The target is an auto-transporter adhesin head GIN domain-containing protein from Pedobacter.

Target sequence: MDPKSLYIMKPLAPSTKLSIYLEDRSAFDMDIQNTSKDTLILKRANHKDQIIVKGKISISVDPKIDIEILNVSRKGIKPIVRIYNHKSKVVDEVSDIK

Starting minibinder sequence: MSYVRVSYRAFDALMEAMIRIALEHPDRFARYADHFEQLKQQAREQIEEQLGQEDDGYFRLDARVFLELLLLYLEIKSQ

Predicted complex (target, then binder):
């Protein structure tokens, strides 16, 4: 079955984060591409924080796990996020880290 | 409203092609970025309405949205 992909291309200003989950809190897969040399941090419950360098990583997201992608640098970053193998609506929101 | 049946594979390929232009030719893409985002959001809403339904690898998409995405791609690529 072909993947059904959703692409999120929201810019992240310094000290902001992108939060991602499904409305029904079910599992899904995602790719995260950091297009810049500045670092992003991937946060998810029950996992160590993971540094995302320039390039692409792919993860599987367990049910009821929210994803946060943090821009802790001083520069805007435009990550490209691909959501796939999802069965309900994606919620994606940019907010301040603090 | 008129709909077309679009394969998920073909739609993903179109999205990947547009993203490649955005990465390789950001100045060229910048003029069209808002329009692409608008069309992408409209397609996203229609895809999400059809999630969970039994399918044969195709979804129904507003024909205008699909046509505008194709025309946008061709216009940017012709630059």
């Amino acid at each position: 079955m072909d993947p059904k992909s959703l692409y999120i291309m929201k810019p992240l200003a310094p000290s902001t984060k992108l939060s991602i989950y499904l409305e029904d809190r079910s599992a899904f897969d995602m790719d995260i591409q950091n297009t810049s040399k500045d670092t992003l941090i991937l946060k998810r419950a029950n996992h160590k924080d993971q540094i995302i360098v320039k390039g692409k990583i792919s993860i599987s997201v367990d049910p009821k796990i929210d994803i946060e992608i943090l821009n802790v640098s001083r520069k805007g970053i435009k990550p490209i996020v691909r959501i796939y193998n999802h069965k309900s609506k994606v919620v994606d929101e940019v907010s301040d880290i603090k | 409203m008129s709909y077309v049946r679009v394969s998920y594979r073909a739609f993903d390929a179109l999205m990947e092609a547009m993203i490649r232009i955005a990465l390789e030719h950001p100045d060229r893409f910048a003029r069209y970025a808002d329009h692409f985002e608008q069309l992408k959001q409209q397609a996203r809403e229609q895809i999400e309405e059809q999630l969970g339904q039994e399918d044969d690898g195709y979804f129904r998409l507003d024909a205008r949205v699909f046509l505008e995405l194709l025309l946008l791609y061709l216009e940017i690529k012709s630059q």

All structures and binding outcomes here are computed predictions, and none comes from a laboratory measurement.

## Round 1: Positions 44 and 48

What happens when the starting binder takes the substitutions R44→Y and E48→N in helix 2?

Prediction: A large loss, so the starting design remains the parent, the best so far on which each round builds. R44 forms a salt bridge with target D92, and both R44 and E48 hydrogen-bond to the backbone of target V90. The replacements give up these bonds, and a new one from Y44 to the backbone of target Y7 apparently cannot compensate.

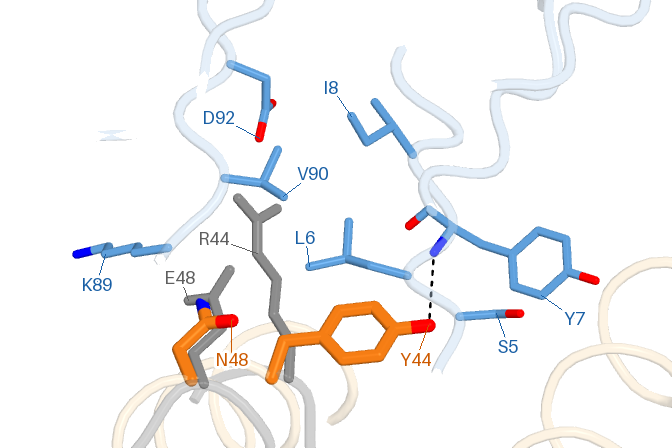
R44→Y and E48→N near target Y7, V90 and D92, with old side chains gray, new ones orange and target residues blue. Here and below, any dashes link polar atoms that lie close in one sampled model; only those that persist from model to model count as bonds in the text.

## Round 2: Positions 9 and 36

How does the binder fare with R9→K in helix 1 and F36→I in helix 2?

Prediction: The pair is very harmful and is dropped. In the parent, R9 pairs with the negative charge of target D2, while F36 grazes target M9. The variant cannot be placed reliably on the target, so contacts cannot tell us which substitution is responsible.

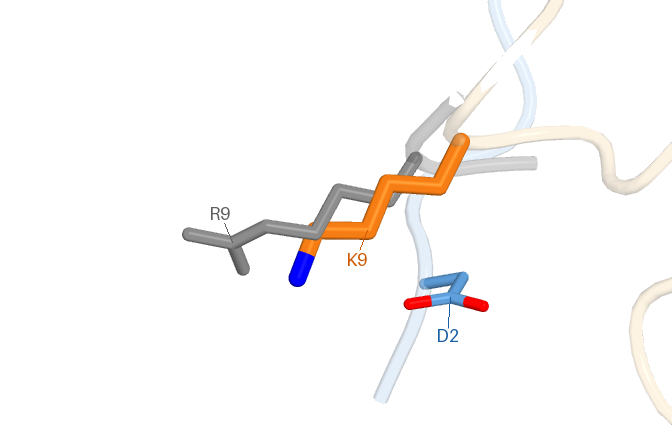
R9→K beside target D2.

## Round 3: Positions 16 and 48

Suppose two glutamates become hydrophobic, with E16→L in helix 1 and E48→W in helix 2. What follows?

Prediction: A large loss, and the parent stays. E16 hydrogen-bonds to target Y7, and E48 to the backbone of target V90. Neither new side chain can accept a hydrogen bond as glutamate does, which may matter, but the variant's position on the target is too uncertain to say.

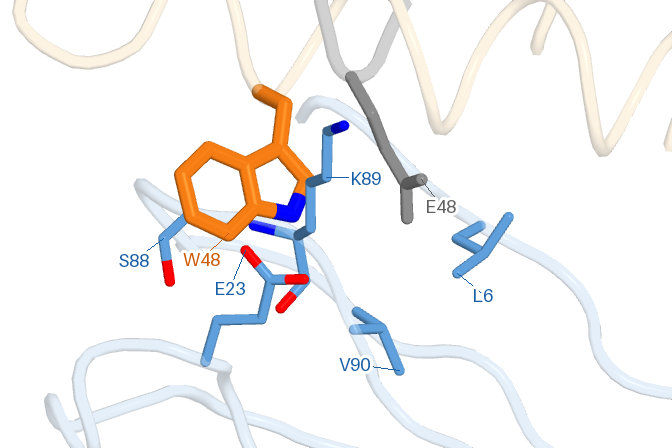
E48→W, with the variant laid onto the parent's pose, near target L6, K89 and V90.

## Round 4: Positions 40 and 51

What about K40→L in helix 2, together with L51→V in the following loop?

Prediction: A gain, and this becomes the parent. K40 hydrogen-bonds to the backbone of target Y7, whereas L40 rests against that residue. Binder F11 now meets Y7 too, and binder D12 hydrogen-bonds to it. The smaller V51 only brushes target K87 and S88, which L51 lay against. A more hydrophobic pocket for the tyrosine is a plausible cause, although the substitutions are not separated.

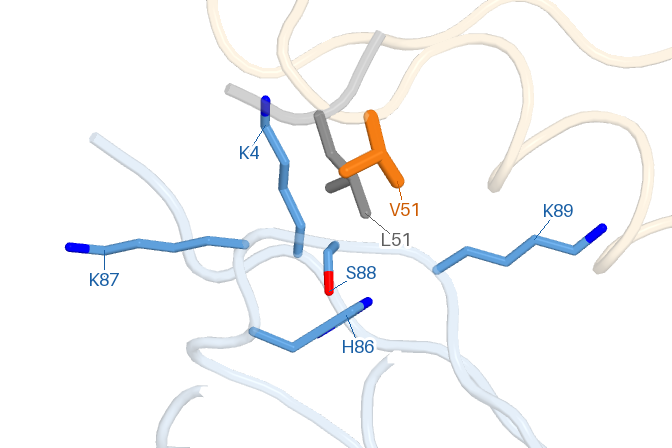
L51→V beside target K87, S88 and K89.

## Round 5: Positions 19 and 22

Within helix 1, what comes of shrinking one side chain, I19→V, and enlarging another, A22→I?

Prediction: The pair is harmful and is set aside. I19 reaches target Y7, Q33 and I80, but valine, one carbon shorter, no longer reaches Y7. I22 meets target T35 just as alanine does. Thinner cover for the tyrosine may explain the loss.

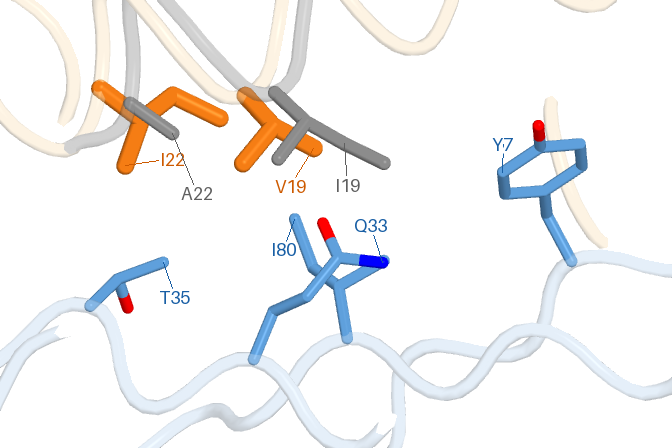
I19→V and A22→I among target Y7, Q33, T35 and I80.

## Round 6: Positions 8 and 37

Do Y8→D in helix 1 and E37→Q in helix 2 make a difference?

Prediction: They are harmless but bring no gain, so neither is kept. Y8 lies against target K4, while D8 only skims target D2, P3 and K4. Q37 retains glutamate's contacts with target M9 and P11. Neither the ring at 8 nor the charge at 37 appears essential.

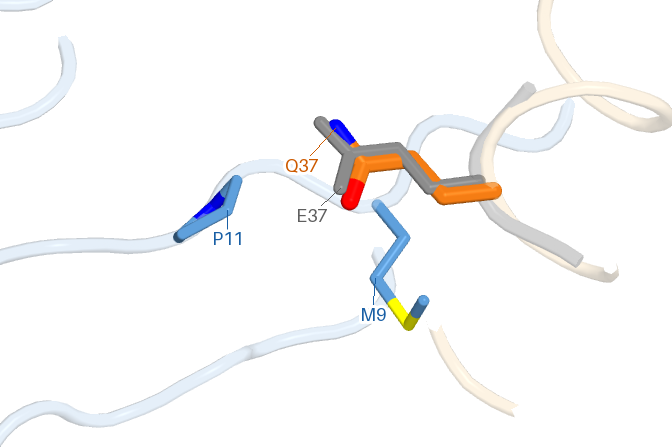
E37→Q beside target M9 and P11.

## Round 7: Positions 22 and 51

What do two larger side chains do, A22→Y in helix 1 and V51→H in the loop?

Prediction: Little change, and the parent stands. Y22 reaches beyond target T35 to I80. H51 replaces valine's light contact by settling against target H86 and K87 and hydrogen-bonding to the K87 backbone. Binder L23 and F29 lose touch with target G55 and M9, respectively, which may offset these additions.

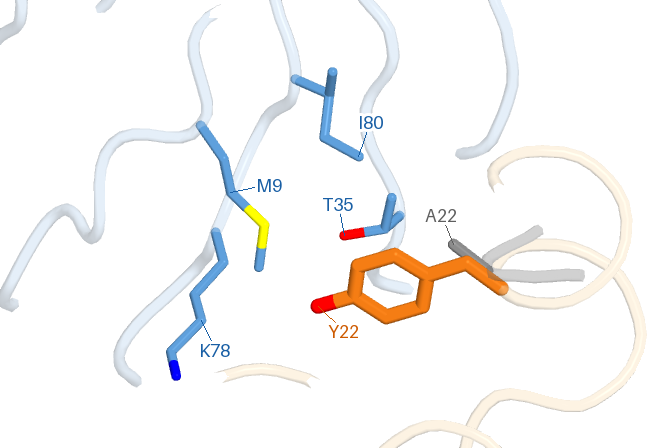
A22→Y near target T35 and I80.

## Round 8: Position 40

How does the single substitution L40→T in helix 2 turn out?

Prediction: A loss, so leucine stays. Threonine still touches target Y7, but it is shorter and carries a hydroxyl. It probably offers the tyrosine less nonpolar surface, and a new hydrogen bond from binder E16 to target Q33 does not rescue the design.

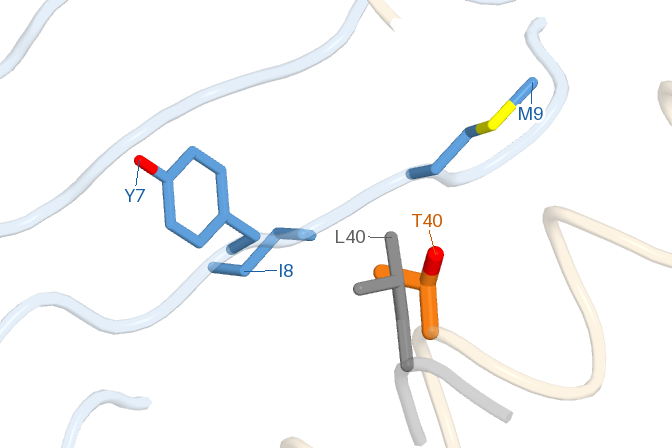
L40→T beside target Y7, I8 and M9.

## Round 9: Positions 23 and 48

What if positive charges enter both helices, through L23→R and E48→K?

Prediction: This is very harmful and is discarded. R23 keeps the backbone hydrogen bond to target K54 but loses leucine's contacts with target T35 and G55. K48 gives up the bond to the backbone of target V90 and only grazes target L6 and K89. Both new charges sit near target lysines, so repulsion may add to the cost.

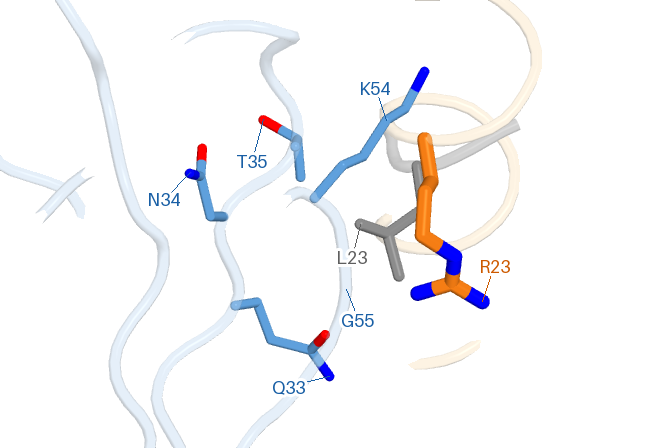
L23→R near target T35, K54 and G55.

## Round 10: Positions 23 and 50

Now consider L23→F in helix 1 with Q50→E in helix 2. Which way does it go?

Prediction: The pair is helpful and gives the new parent. Where leucine covers target T35 and G55, phenylalanine spreads across Q33, N34 and K54 as well. Q50 has no lasting partner, and E50 makes only slight contact with target K4. The broad ring looks the likelier contributor, though both changed together.

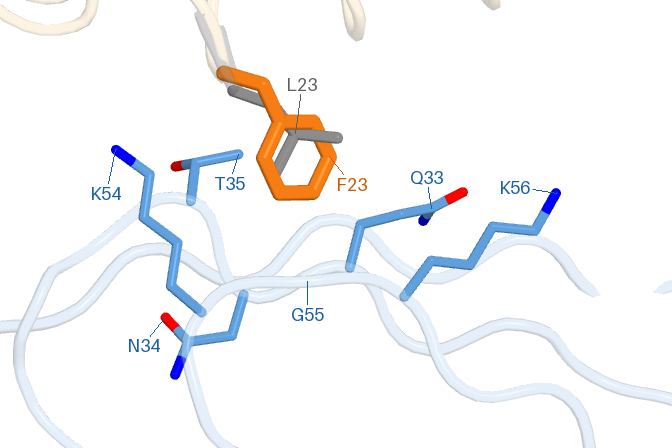
L23→F among target Q33, N34, T35, K54 and G55.

## Round 11: Position 9

What is the effect of R9→N alone, in helix 1?

Prediction: It is harmless, and with nothing gained the parent keeps arginine. Asparagine stays against target D2, exchanging the salt bridge for a hydrogen bond. A positive charge seems unnecessary here, which casts some suspicion on F36→I in round 2.

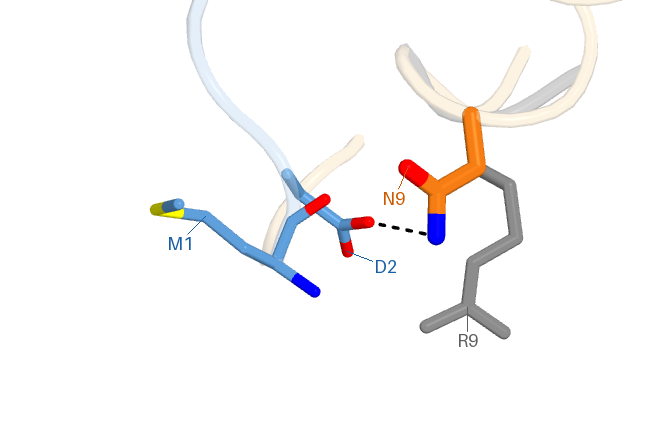
R9→N beside target M1 and D2.

## Round 12: Positions 9 and 55

And if two charges are removed together, by R9→Q in helix 1 and D55→N in the loop?

Prediction: The outcome is neutral, and the parent is retained. Q9 hardly reaches target D2, while N55 still lies against target K4 without aspartate's charge pairing. Both salt bridges therefore look dispensable, perhaps because water competes well for charges at the target's N-terminus.

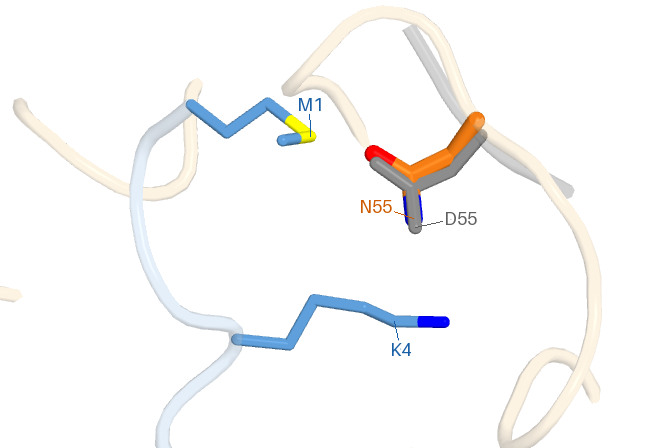
D55→N beside target M1 and K4.

## Round 13: Position 23

Back in helix 1, what does F23→Q do?

Prediction: A loss, and phenylalanine stays. Glutamine hydrogen-bonds to target Q33 and still touches T35, but no longer covers N34, K54 and G55 as the ring does. Although these target residues are mostly polar, their backbone and side-chain carbons seem better served by a broad hydrophobic face.

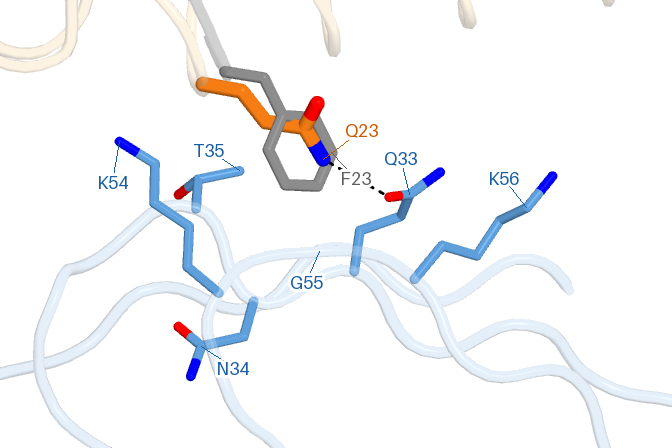
F23→Q among target Q33, N34, T35, K54 and G55.

## Round 14: Position 29

How does the binder respond to F29→I in helix 2?

Prediction: The substitution is harmless, though it is not adopted. F29 touches target M9, whereas isoleucine finds no consistent partner. Binder A33 picks up a contact with target K78. The ring's contribution appears small or easily replaced.

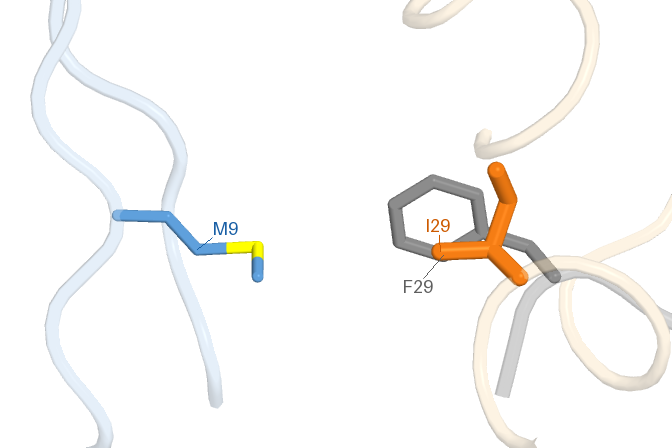
F29→I near target M9.

## Round 15: Position 51

What happens when the loop takes V51→Q?

Prediction: No real change, so valine remains. In this parent V51 rests along target K87, S88 and K89. Glutamine concentrates on S88 and hydrogen-bonds to its backbone, while binder E48 loses its bond to target V90. The loop seems to accept polar and nonpolar side chains alike.

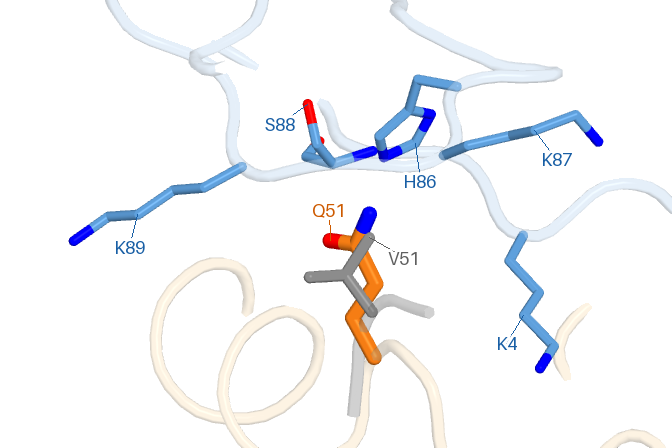
V51→Q beside target K87, S88 and K89.

## Round 16: Position 44

What should we expect from R44→V alone, in helix 2?

Prediction: A large loss, and arginine is kept. Its long chain lies against target L6 and I8, while its charged end bonds to the V90 backbone and pairs with D92. Valine retains only L6, and binder I47 loses its own contact with that residue. Arginine probably matters because it ties into two target strands at once.

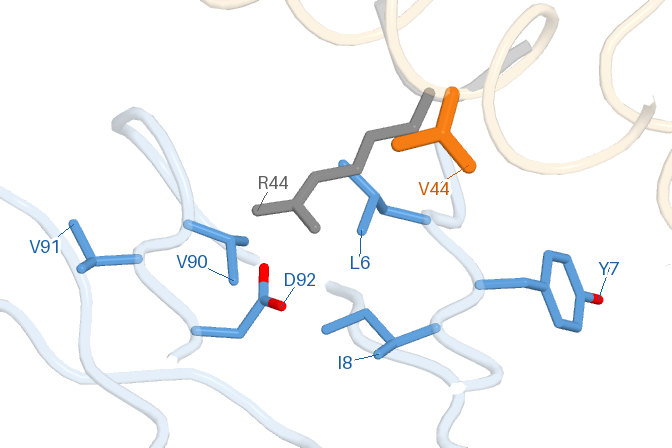
R44→V near target L6, I8, V90 and D92.

## Round 17: Positions 11 and 40

How do F11→H in helix 1 and L40→F in helix 2 fare together?

Prediction: They are very harmful, and the parent is unchanged. H11 still meets target Y7, but with a more polar ring. F40 loses leucine's contact with Y7 and only brushes target M9. Binder R44 and I47 also let go of target I8 and L6, respectively, suggesting a disturbed fit that cannot be assigned to either substitution alone.

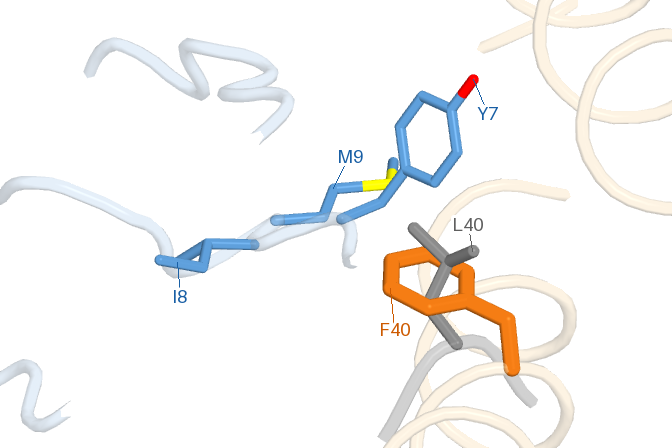
L40→F near target Y7, I8 and M9.

## Round 18: Position 8

What does Y8→N do in helix 1?

Prediction: It is helpful and is carried forward. Tyrosine leans on target K4 only, while asparagine fits against D2, P3 and K4 and hydrogen-bonds to the D2 backbone. Binder E50 and D12 gain salt bridges to target K4 and R82, respectively, as binder D55 loses its bridge to K4. Asparagine's amide can donate a hydrogen bond, which may explain why aspartate in round 6 brought no such gain.

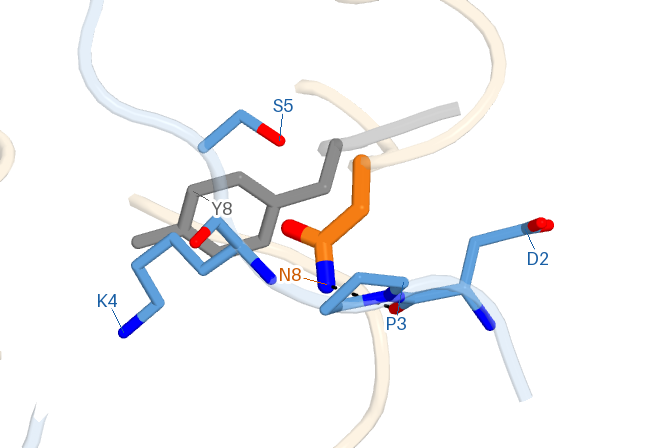
Y8→N beside target D2, P3 and K4.

## Round 19: Positions 29 and 44

What results from F29→L combined with R44→Y, both in helix 2?

Prediction: A loss, so neither is kept. L29 falls away from target M9. Y44 preserves arginine's contacts with target L6 and I8 and its bond to the V90 backbone, but offers D92 a hydrogen bond in place of a salt bridge. Since losing the ring at 29 was harmless in round 14, the missing charge is the likelier cause.

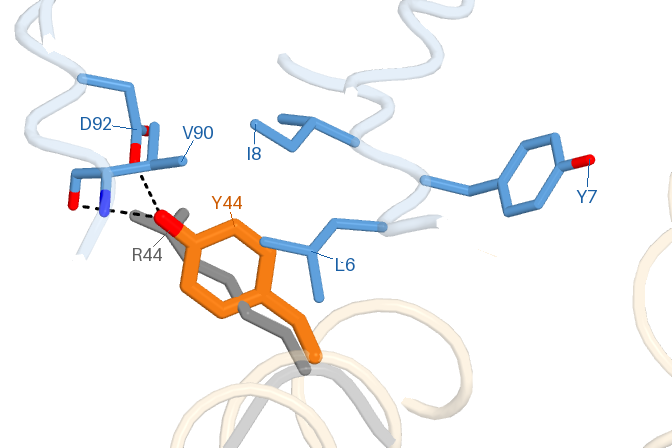
R44→Y near target L6, I8, V90 and D92.

## What the target wants

The best design comes from round 18 and carries Y8→N, L23→F, K40→L, Q50→E and L51→V. It shows a large predicted gain over the start, with a confidently modelled interface.

Final sequence: MSYVRVSNRAFDALMEAMIRIAFEHPDRFARYADHFEQLLQQAREQIEEEVGQEDDGYFRLDARVFLELLLLYLEIKSQ

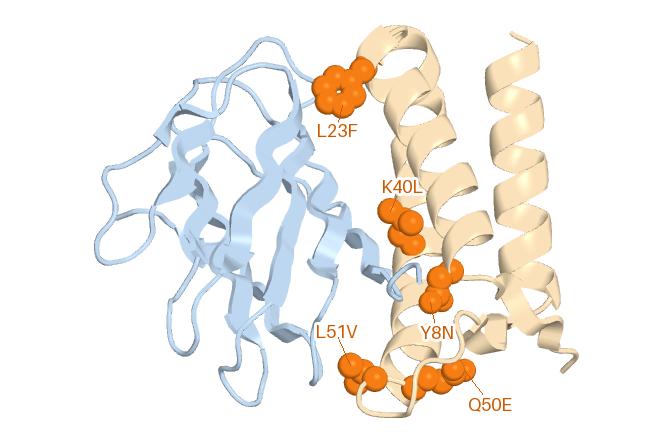
The final complex, with the target pale blue, the binder pale orange and side chains that differ from the start as orange spheres.

The predictions favor a hydrophobic pocket around target Y7, built from binder F11, M15, I19 and L40, with binder D12 supplying a hydrogen bond. Leucine suits position 40, where threonine is harmful. Designs containing F11→H with L40→F, or I19→V with A22→I, also lose ground.

They also favor arginine at binder position 44, long enough to lie along target L6 and I8 and charged to pair with D92. Every design that replaces it is predicted to be worse. The same holds for binder E48, which bonds to the backbone of target V90, although it is only ever changed alongside another residue.

At binder position 23, the preference is for a broad hydrophobic ring over target Q33 to T35, K54 and G55. Glutamine is best avoided there, and probably arginine too. At position 8, a small amide that bonds to the backbone of target D2 is favored. Binder positions 9, 22, 29, 37, 51 and 55 each tolerate at least one replacement, and extra contacts at 22 and 51 bring no predicted gain.